# Editing an antibody against a KOW domain-containing protein

The surface covered by this antibody was made of exposed loops and the short stretches of strand beside them. It mixed serine-rich polar ground with hydrophobic side chains and scattered charges. The target was a KOW domain-containing protein from Gammaproteobacteria, and its sequence may represent only one domain.

Target: MMIKGFKGRTFSMGDKVRVYRNLNNGKWSILAVKGEYKNKVVGHLEELSLSDVTFIVSAAGQARVRREGRKNVHAYAQGVLSSITAAPFGVDVPIVSYDPYGKDFFFRKDDENVKLEALQSLNFSHGKAYL

Starting antibody Fv: VH: EVQLQQSGPELVQPGASVKISCKTSGYLASYYPVHWVKQSHGKSLEWIGGILIYSGKSSYKQSFKDKATLTVDKSSSTAYMELNSLTSEDSAVYYCATQDFAYWGQGTLVTVSA VL: DILLTQSPAILSVSPGERVSFSCRASQSVYNHLHWFQQRINGSPRLLIEYAFISVSGIPSRFSGSGSGTDFTLTINSVESEDIADYYCQQASSNVITFGSGTKLEIK

Backbone model:
């Protein structure tokens, strides 16, 4: 099912996307990985779910943020957009975080020294990314 | 690769308790809850509950709150389910599974007989 | 708890036929509806997640559709190895539920 999103750009559940926290609107921005809108924001969502997740941190982008103090987007969660709603489990689940001034990688807040490489799923809601 | 290995079959008396283990291996298994599912012979799958290995926090289907107790041992990445006050209605195969149910244990047969 | 009603209870078809399995939820589960296959003496196997997303390694003849309350699993051309029970599952709430199942028989 095709969804009309940001600037009339379209996307679908099942598409591979990159996701980041949009500090300007407080939502989750969705960047298309392929197709007509490749490398463009196609939507802003309050919540979503990704599957087959990997993480991207631009070393050059991080260095620029650290050097200049600017809040440039340089880190993403990438995966399949499985839902435009976030799935609960019914128990507390670990929060996934990234701190450009502290680490070069995404981590669980309860285990900050371990790099997250890949995840089966990742949920986004209420300004938090969680397992 | 994610793997879930369950303890072997159990033959138990009515009124007894049984504790089933589910050893997880693989990076993703240690970060996600483990689910437990009951399947009586010839019947559908019934979710019992789930437990987050790292925190020990659990949730249960209401009908199983007085029957099952979920625990974890973080150091061995093993989830446990204890079934108490067993009756013939508890005879079933019990499965553990990952949060997304993409990986399942092989099942543990529990037989309750007089 | 969210009730999942599967129909019919038994499907009996010939090899090569198209078959569809129905799952109806008692309230909206959005697209948090998943499909499983269970062969005799086997553990459940995830086929389709989030209503229509195929799991890696699943034959392309399996597909899913639907959203909200009405969902369908389809086998485009049934093969003898597809003899199994099929279950839908919802995970949209804190309590996970499974449907009653549909048995597929091959003539």
């Amino acid at each position: 099912m095709m969804i009309k999103g940001f600037k009339g750009r379209t996307f679908s559940m099942g598409d591979k996307v990159r996701v980041y926290r949009n500090l300007n609107n407080g939502k989750w921005s969705i960047l298309a990985v392929k197709g007509e809108y490749k490398n463009k924001v196609v939507g802003h969502l309050e919540e979503l779910s990704l599957s087959d997740v990997t993480f991207i941190v631009s070393a050059a982008g991080q260095a620029r943020v650290r050097r200049e103090g600017r809040k440039n987007v340089h880190a993403y969660a990438q995966g399949v957009l499985s839902s435009i709603t976030a799935a609960p489990f019914g128990v507390d689940v670990p929060i996934v975080s990234y701190d450009p001034y502290g680490k070069d990688f995404f981590f669980r807040k309860d285990d900050e020294n371990v790099k997250l490489e890949a995840l089966q799923s990742l949920n986004f809601s209420h300004g938090k990314a969680y397992l | 690769e994610v793997q879930l290995q369950q303890s072997g079959p159990e033959l138990v008396q009515p009124g007894a308790s049984v504790k089933i283990s589910c050893k997880t291996s693989g990076y993703l298994a240690s970060y996600y809850p483990v689910h437990w599912v009951k399947q009586s012979h010839g019947k559908s799958l019934e979710w019992i509950g789930g437990i987050l290995i790292y925190s020990g926090k659990s949730s249960y289907k209401q009908s199983f709150k007085d029957k099952a107790t979920l625990t974890v041992d973080k150091s061995s990445s093993t989830a446990y389910m204890e079934l108490n006050s067993l009756t013939s209605e508890d005879s079933a195969v019990y499965y553990c599974a990952t949060q997304d149910f993409a990986y399942w244990g092989q099942g543990t047969l529990v037989t309750v007989s007089a | 708890d969210i009730l999942l009603t599967q129909s019919p209870a038994i499907l009996s078809v010939s090899p090569g036929e198209r078959v569809s399995f129905s799952c109806r939820a008692s309230q909206s589960v959005y697209n948090h509806l998943h499909w499983f296959q269970q062969r005799i003496n086997g553990s459940p196997r995830l086929l389709i997640e989030y209503a229509f997303i195929s799991v890696s390694g699943i034959p392309s003849r399996f597909s899913g559709s639907g959203s909200g309350t009405d969902f369908t699993l389809t086998i485009n051309s049934v093969e003898s190895e597809d003899i199994a029970d099929y279950y839908c599952q919802q995970a949209s709430s804190n309590v996970i539920t499974f449907g009653s199942g549909t048995k597929l028989e091959i003539k």

All structures and outcomes here were computed by modelling, and none was tested in the laboratory. Antibody residues carry H: for the heavy chain or L: for the light chain, target residues have no prefix, and numbering is sequential along each chain.

At the start, the heavy chain's binding loops (CDRs) lay mainly over Phe89 to Pro94 and Arg108 to Leu131, while the light chain covered Met13 and Ser82 to Gly90. A script chose the edits, and each mutant was built on and compared with the best so far, called the working design.

## H:p.Gly50His/L:p.Tyr50Lys/L:p.Ser93Leu

H:Gly50 in CDR-H2 had no lasting contact, L:Tyr50 in CDR-L2 rested on Ser82 and Ser83, and L:Ser93 in CDR-L3 grazed Pro88. Computed binding went down, and the starting antibody remained the working design. The mutant could not be placed on the target with confidence. Losing a flat ring against the serines may have hurt, as may the added bulk elsewhere.

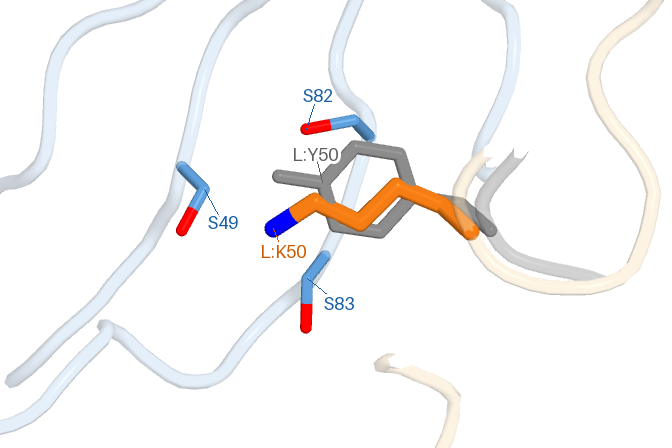
L:p.Tyr50Lys is shown near Ser49, Ser82 and Ser83, with the old side chain gray, the new one orange and target residues blue. In every panel, a dashed line is a polar contact in that particular model; only those that persist from model to model count as bonds in the text.

## L:p.Asn31Leu

In CDR-L1, L:Asn31 hydrogen-bonded to Ser83 and the backbone of Ser82. With leucine there, computed binding fell, and the edit was dropped. No reliable pose emerged. Leucine is about the size of asparagine but has no polar side-chain atoms, so the amide's hydrogen bonds probably mattered.

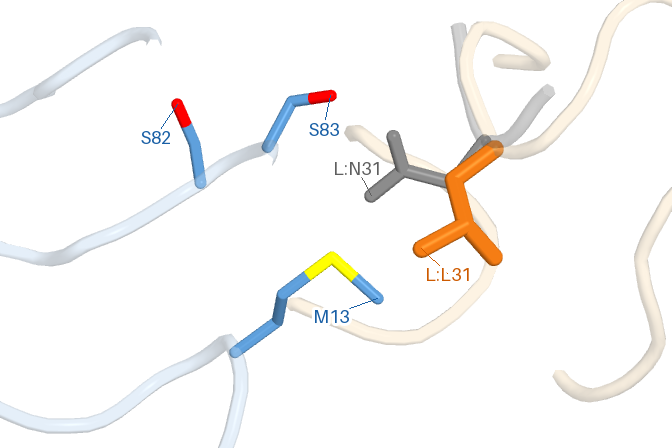
L:p.Asn31Leu is overlaid on the earlier design's pose, near Met13, Ser82 and Ser83.

## L:p.Ala91Ser

L:Ala91 in CDR-L3 only brushed Pro88. Adding a hydroxyl sent computed binding up, and this mutant became the working design. The serine touched Pro88 just as lightly, so the contacts did not explain the gain.

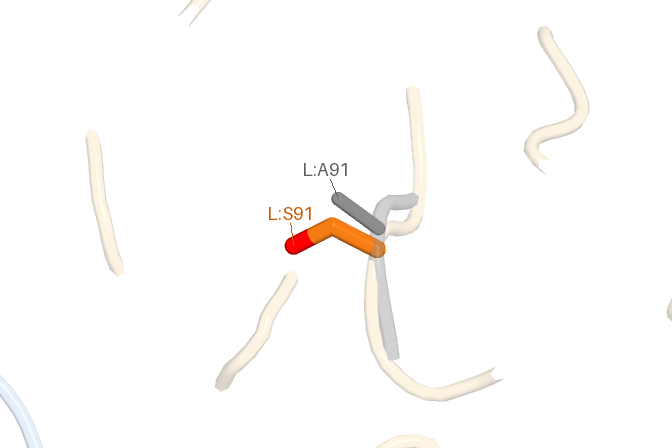
L:p.Ala91Ser is shown with no target residue close enough to draw.

## H:p.Tyr31Phe

The ring of H:Tyr31 in CDR-H1 lay against Arg108, Leu116 and Leu131. Computed binding went down without its hydroxyl, so tyrosine stayed. Phenylalanine kept only the Leu116 contact. The hydroxyl may have helped seat the ring where hydrophobic surface met charged surface.

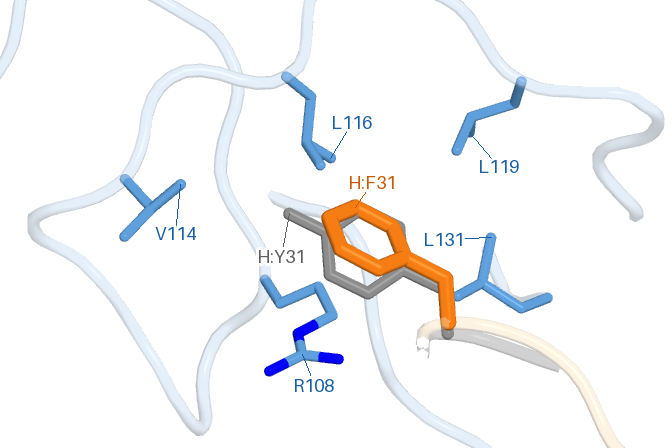
H:p.Tyr31Phe is shown among Arg108, Val114, Leu116, Leu119 and Leu131.

## H:p.Leu52Glu/L:p.Val55Lys/L:p.Ser92Ala

H:Leu52 in CDR-H2 sat on Pro94, L:Val55 in CDR-L2 had no regular partner, and L:Ser92 in CDR-L3 skimmed Pro88. Computed binding rose, and all three edits were carried forward.

H:Glu52 formed a salt bridge with Arg108, while L:Lys55 only grazed Asp52 and L:Ala92 still skimmed Pro88. H:Tyr27 gained packing on Ala118, whereas H:Tyr54 stopped packing on Arg108 and L:His32 on Thr85. The new charge pair was a plausible cause, though no mutant isolated it.

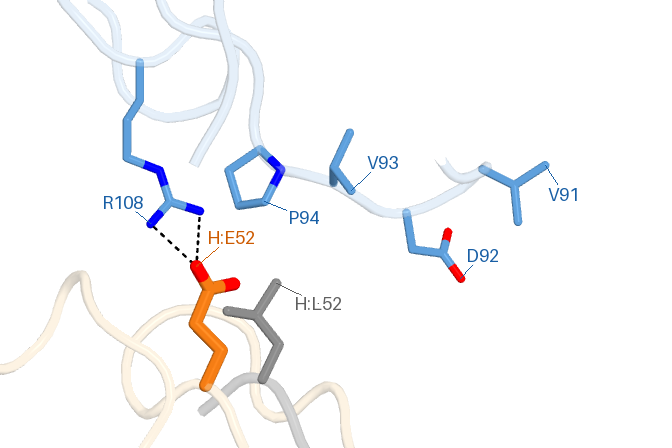
H:p.Leu52Glu is shown with Val91, Asp92, Val93, Pro94 and Arg108.

## L:p.Asn31Arg/L:p.Ile53Leu/L:p.Asn94Gly

L:Asn31 was hydrogen-bonded to Ser82 and Ser83, L:Ile53 in CDR-L2 leaned on Gly14 and Ser82, and L:Asn94 in CDR-L3 lay on Pro88. Computed binding went down steeply, and the mutant was discarded. Its position on the target was uncertain. A long arginine may have fitted poorly where a short amide had met the serines, although the other edits could also have contributed.

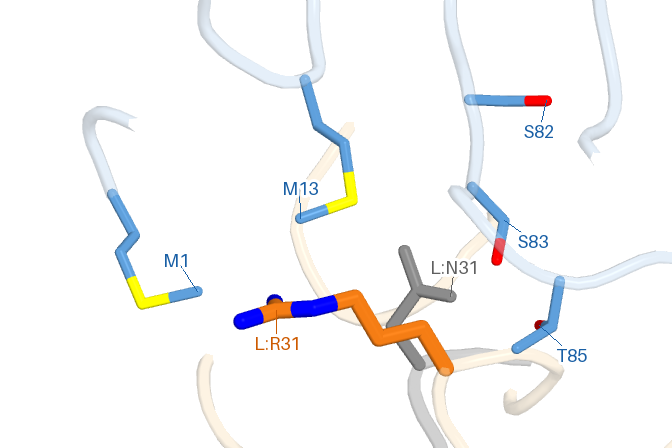
L:p.Asn31Arg is shown near Met1, Met13, Ser82, Ser83 and Thr85.

## H:p.Tyr31Glu/H:p.Tyr54Ile/L:p.Phe52Asn

H:Tyr31 now lay against Arg108, Val114 and Leu116 and hydrogen-bonded to Asp111. H:Tyr54 in CDR-H2 touched Asp111 and bonded to the backbone of Asp110, while L:Phe52 in CDR-L2 covered Met13. A large fall in computed binding followed, leaving the working design unchanged. There was no trustworthy pose to inspect. Glutamate near Asp111 could have been repelled, but with three rings removed together, the cause stayed open.

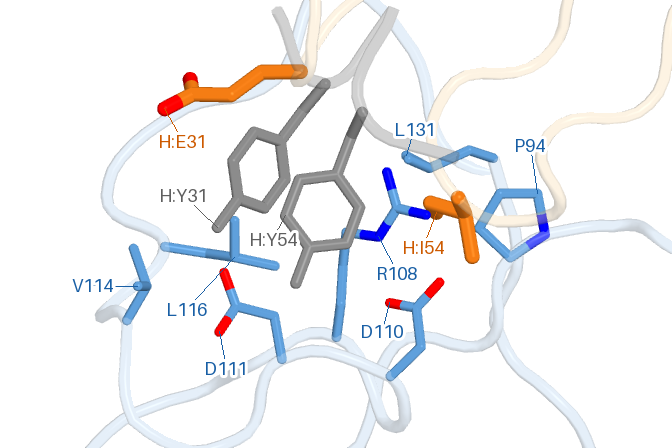
H:p.Tyr31Glu/H:p.Tyr54Ile is overlaid on the earlier design's pose, near Arg108, Asp110, Asp111 and Leu116.

## L:p.Phe52Gly

This edit removed the ring that L:Phe52 held against Met13. Computed binding declined, and phenylalanine was retained. Glycine made no stable contact, and H:Tyr27 also lost its hold on Glu117 and Ala118. Aromatic rings pack well against methionine, so uncovering Met13 probably contributed to the loss.

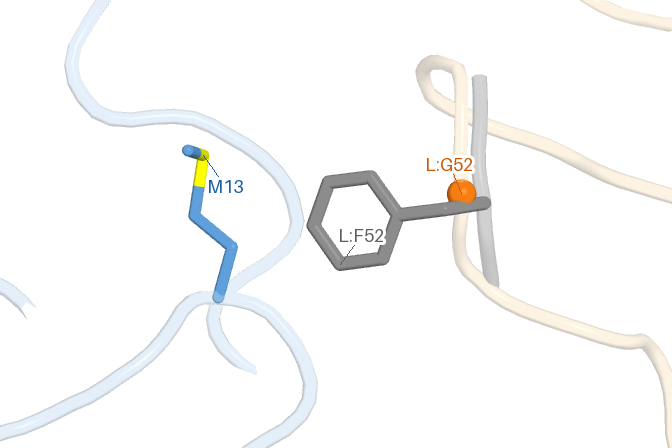
L:p.Phe52Gly is shown beside Met13.

## H:p.Asp100Arg/L:p.Tyr30Glu

H:Asp100 in CDR-H3 rested on Gln120, and L:Tyr30 in CDR-L1 on Thr85. Together, the edits raised computed binding and gave a new working design.

H:Arg100 packed against Phe89 and Ser121 and hydrogen-bonded to Ser121, Asn123 and the backbone of Leu131. L:Glu30 stayed on Thr85 and added a hydrogen bond to it. H:Pro33 gained Val91 and Val93, and framework residue H:Trp47 gained Gly90, while H:Tyr27 lost Glu117 and H:Tyr32 stopped packing on Gln120. Arginine's long stem and hydrogen-donating tip seemed well matched to this mixed site, but the glutamate may have shared the credit.

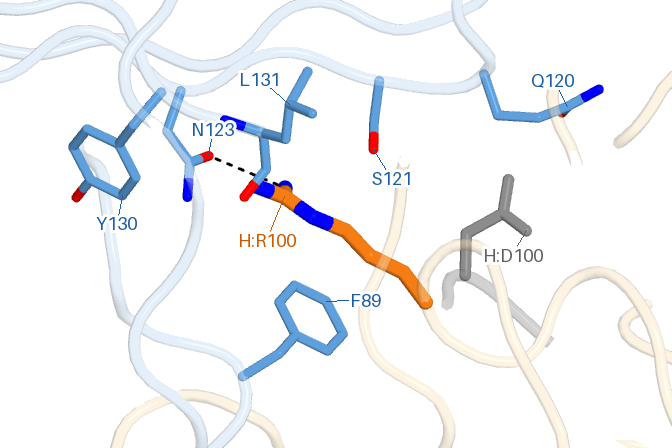
H:p.Asp100Arg is shown among Phe89, Gln120, Ser121, Asn123, Tyr130 and Leu131.

## H:p.Tyr54Leu/L:p.Asn31Asp/L:p.Phe52His

H:Tyr54 lay on Arg108, L:Asn31 bonded to Ser83 and the Ser82 backbone, and L:Phe52 covered Met13. Computed binding dropped sharply, and none of the edits was kept.

H:Leu54 still reached Arg108, but L:Asp31 bonded only to Ser83, and L:His52 scarcely met Met13. L:His32 also lost its bond to Ser83, although H:Tyr27 and H:Tyr31 gained hydrogen bonds. Unlike asparagine, a charged aspartate side chain cannot donate a hydrogen bond, which might explain the lost link to Ser82. Poorer cover of Met13 may have added to the cost.

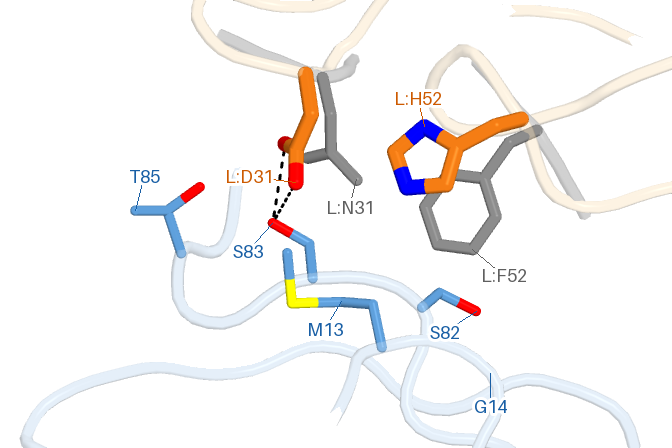
L:p.Asn31Asp/L:p.Phe52His is shown with Met13, Gly14, Ser82, Ser83 and Thr85.

## H:p.Ala102Ser

H:Ala102 in CDR-H3 made glancing contact with Gln120. Computed binding held about level, and the working design kept alanine. Serine touched Gln120 no more closely, so its hydroxyl apparently had little to do. Elsewhere, the H:Tyr31 backbone gained a bond to Arg108, and H:Tyr32 lost its bond to the Ser121 backbone.

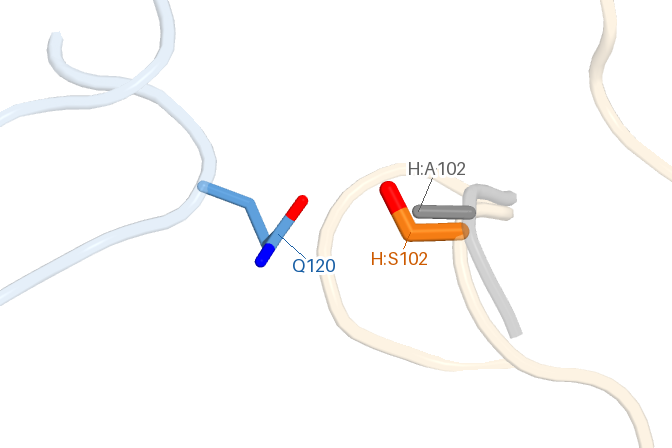
H:p.Ala102Ser is shown beside Gln120.

## L:p.Ile53Gln

L:Ile53 was packed against Ser82. Glutamine brought computed binding down and was not adopted. It kept the packing and even hydrogen-bonded to Ser82 and its backbone. The heavy chain's contacts shifted too: among other changes, H:Arg100 traded Asn123 for Ser51, and H:Tyr32 lost Leu131. New hydrogen bonds must repay the cost of displacing water, and these perhaps could not offset both that and the losses elsewhere.

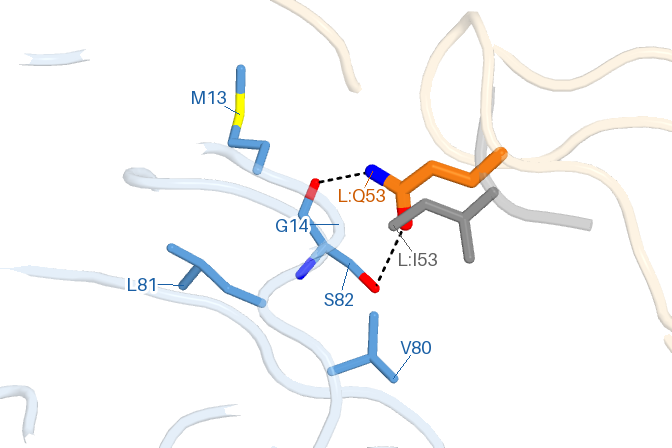
L:p.Ile53Gln is shown with Met13, Gly14, Val80, Leu81 and Ser82.

## H:p.Gly50Asp

H:Gly50 now sat just within reach of Val91. Computed binding went far down, so glycine remained. The mutant had no dependable pose. This position may have had little room for a side chain, especially a charged one facing a hydrophobic valine.

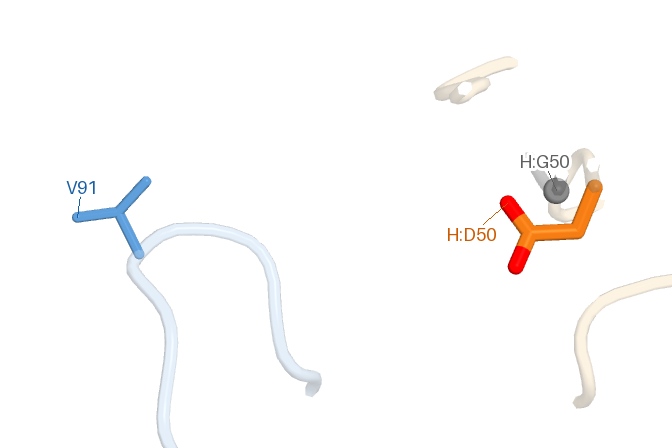
H:p.Gly50Asp is shown beside Val91.

## H:p.Tyr54Gly

H:Tyr54 had its ring against Arg108. Removing it made computed binding go up, and the mutant took over as the working design. Glycine had no persistent contact, while H:Tyr31 regained its hydrogen bond to Asp111. Less bulk or a freer backbone may have helped the neighbouring residues settle. That bond had also appeared earlier with tyrosine or leucine at this position, so it was not a full explanation.

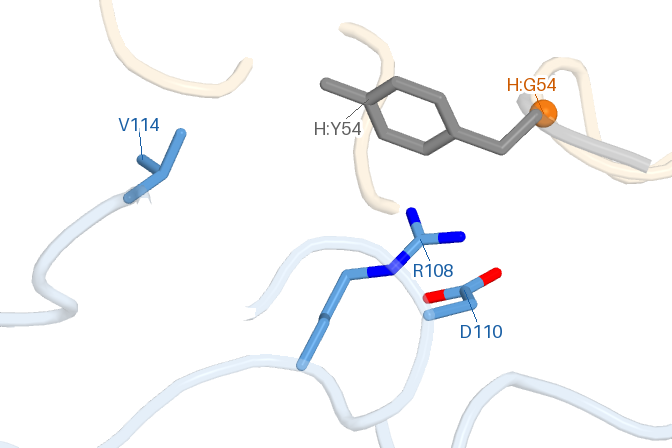
H:p.Tyr54Gly is shown near Arg108, Asp110 and Val114.

## H:p.Arg100Ala/H:p.Phe101Leu/L:p.Phe52Tyr

H:Arg100 and its CDR-H3 neighbour H:Phe101 both pressed on Phe89, with the arginine also bonding to Ser121, Asn123 and Leu131. L:Phe52 lay over Met13 and Gly14. The result was a large drop in computed binding, and the mutant was set aside.

Neither H:Ala100 nor H:Leu101 held on to the target, and other heavy-chain packing on Val93, Pro94 and Leu131 disappeared. L:Tyr52 stayed on Met13 and bonded to its backbone. The emptied CDR-H3 site was the likelier cause, though the edits were not separated.

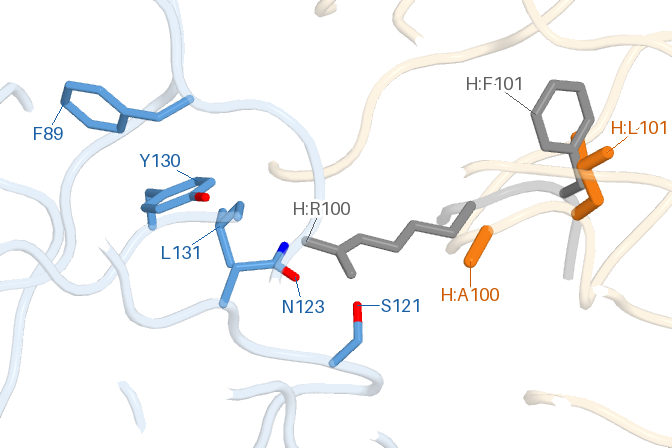
H:p.Arg100Ala/H:p.Phe101Leu is shown with Phe89, Ser121, Asn123, Tyr130 and Leu131.

## H:p.His35Phe/H:p.Gly50Tyr

H:His35 in CDR-H1 packed on Phe89, and H:Gly50 brushed Val91. Computed binding went down, and the working design stood. Neither new ring found a steady partner, H:Pro33 lost Val91 and Val93, and H:Trp47 lost Gly90. Extra bulk may have pushed this target loop away, consistent with the losses in the other mutants that replaced H:Gly50.

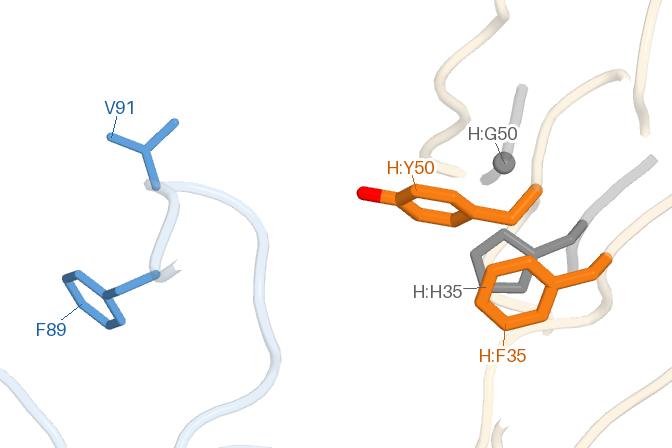
H:p.His35Phe/H:p.Gly50Tyr is shown near Phe89 and Val91.

## H:p.Leu28Glu

H:Leu28 in CDR-H1 lay against Leu116. Glutamate lowered computed binding, so leucine was kept. The new side chain only grazed Ala118. H:Tyr31 lost its packing on Arg108 and its bond to Asp111, and H:His35 left Phe89, although new contacts formed elsewhere. A carboxylate was probably a poor substitute for leucine on this hydrophobic patch.

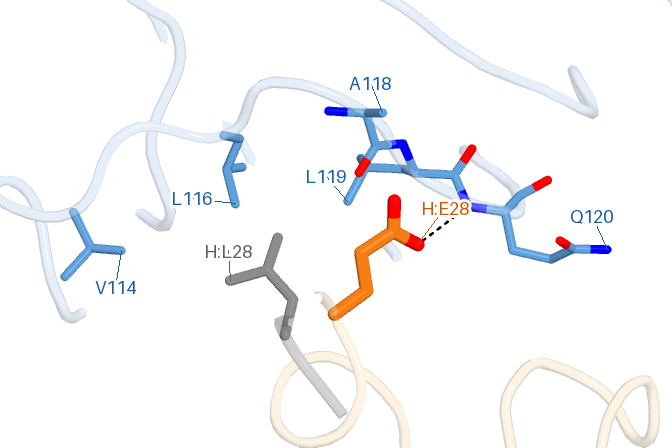
H:p.Leu28Glu is shown with Val114, Leu116, Ala118, Leu119 and Gln120.

## The final design

The best design overall carried H:p.Leu52Glu/H:p.Tyr54Gly/H:p.Asp100Arg and L:p.Tyr30Glu/L:p.Val55Lys/L:p.Ala91Ser/L:p.Ser92Ala. Its computed binding was far above that of the starting antibody, and its interface was predicted with confidence. In this complex, L:Ser91 packed on Phe89 and L:Lys55 hydrogen-bonded to Gln120.

Final antibody Fv: VH: EVQLQQSGPELVQPGASVKISCKTSGYLASYYPVHWVKQSHGKSLEWIGGIEIGSGKSSYKQSFKDKATLTVDKSSSTAYMELNSLTSEDSAVYYCATQRFAYWGQGTLVTVSA VL: DILLTQSPAILSVSPGERVSFSCRASQSVENHLHWFQQRINGSPRLLIEYAFISKSGIPSRFSGSGSGTDFTLTINSVESEDIADYYCQQSASNVITFGSGTKLEIK

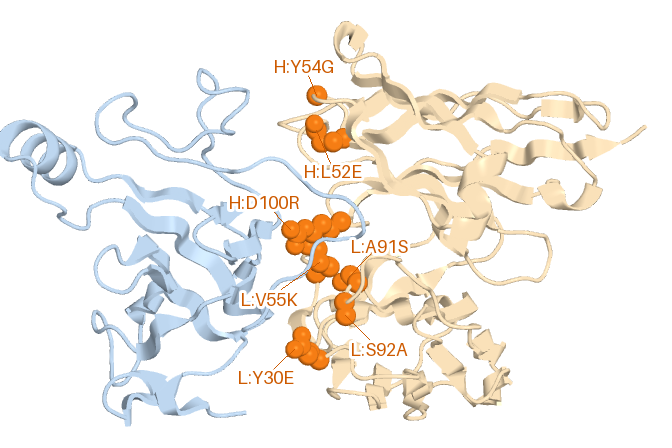
The whole final complex is shown with the target pale blue, the antibody pale orange and the side chains that differ from the start as orange spheres.

## What this target wants from a binder

The predictions favored a close fit around Phe89, which was enclosed by H:His35, H:Arg100, H:Phe101, L:His34, L:Ser91 and L:Ile96. Arginine at H:100 offered both packing and hydrogen-bond donors for Ser121, Asn123 and Leu131. Beside Val91, glycine at H:50 fared better than every mutant with a side chain there.

Around Leu116, the predictions favored hydrophobic leucine at H:28 and tyrosine, with both ring and hydroxyl, at H:31. The neighbouring charged surface was met by H:Glu52 at Arg108 and H:Lys57 at Asp92, although the glutamate was never tested alone and also lay near the like-charged Asp110. At H:54, glycine was preferred to tyrosine.

On the light chain, the predictions favored a short, neutral amide at L:31 for Ser82 and Ser83, an aromatic ring at L:52 over Met13, and isoleucine at L:53. L:Tyr50 and L:Glu30 completed the cover of Ser82 to Thr85, with support only from combined edits.

The predictions argued against bulk or charge at H:50, a carboxylate at H:28, replacing L:Asn31, and stripping the side chains around Phe89 or Met13. They also gave no reason to trust an extra hydrogen bond by itself, since L:Gln53 made new ones while computed binding went down.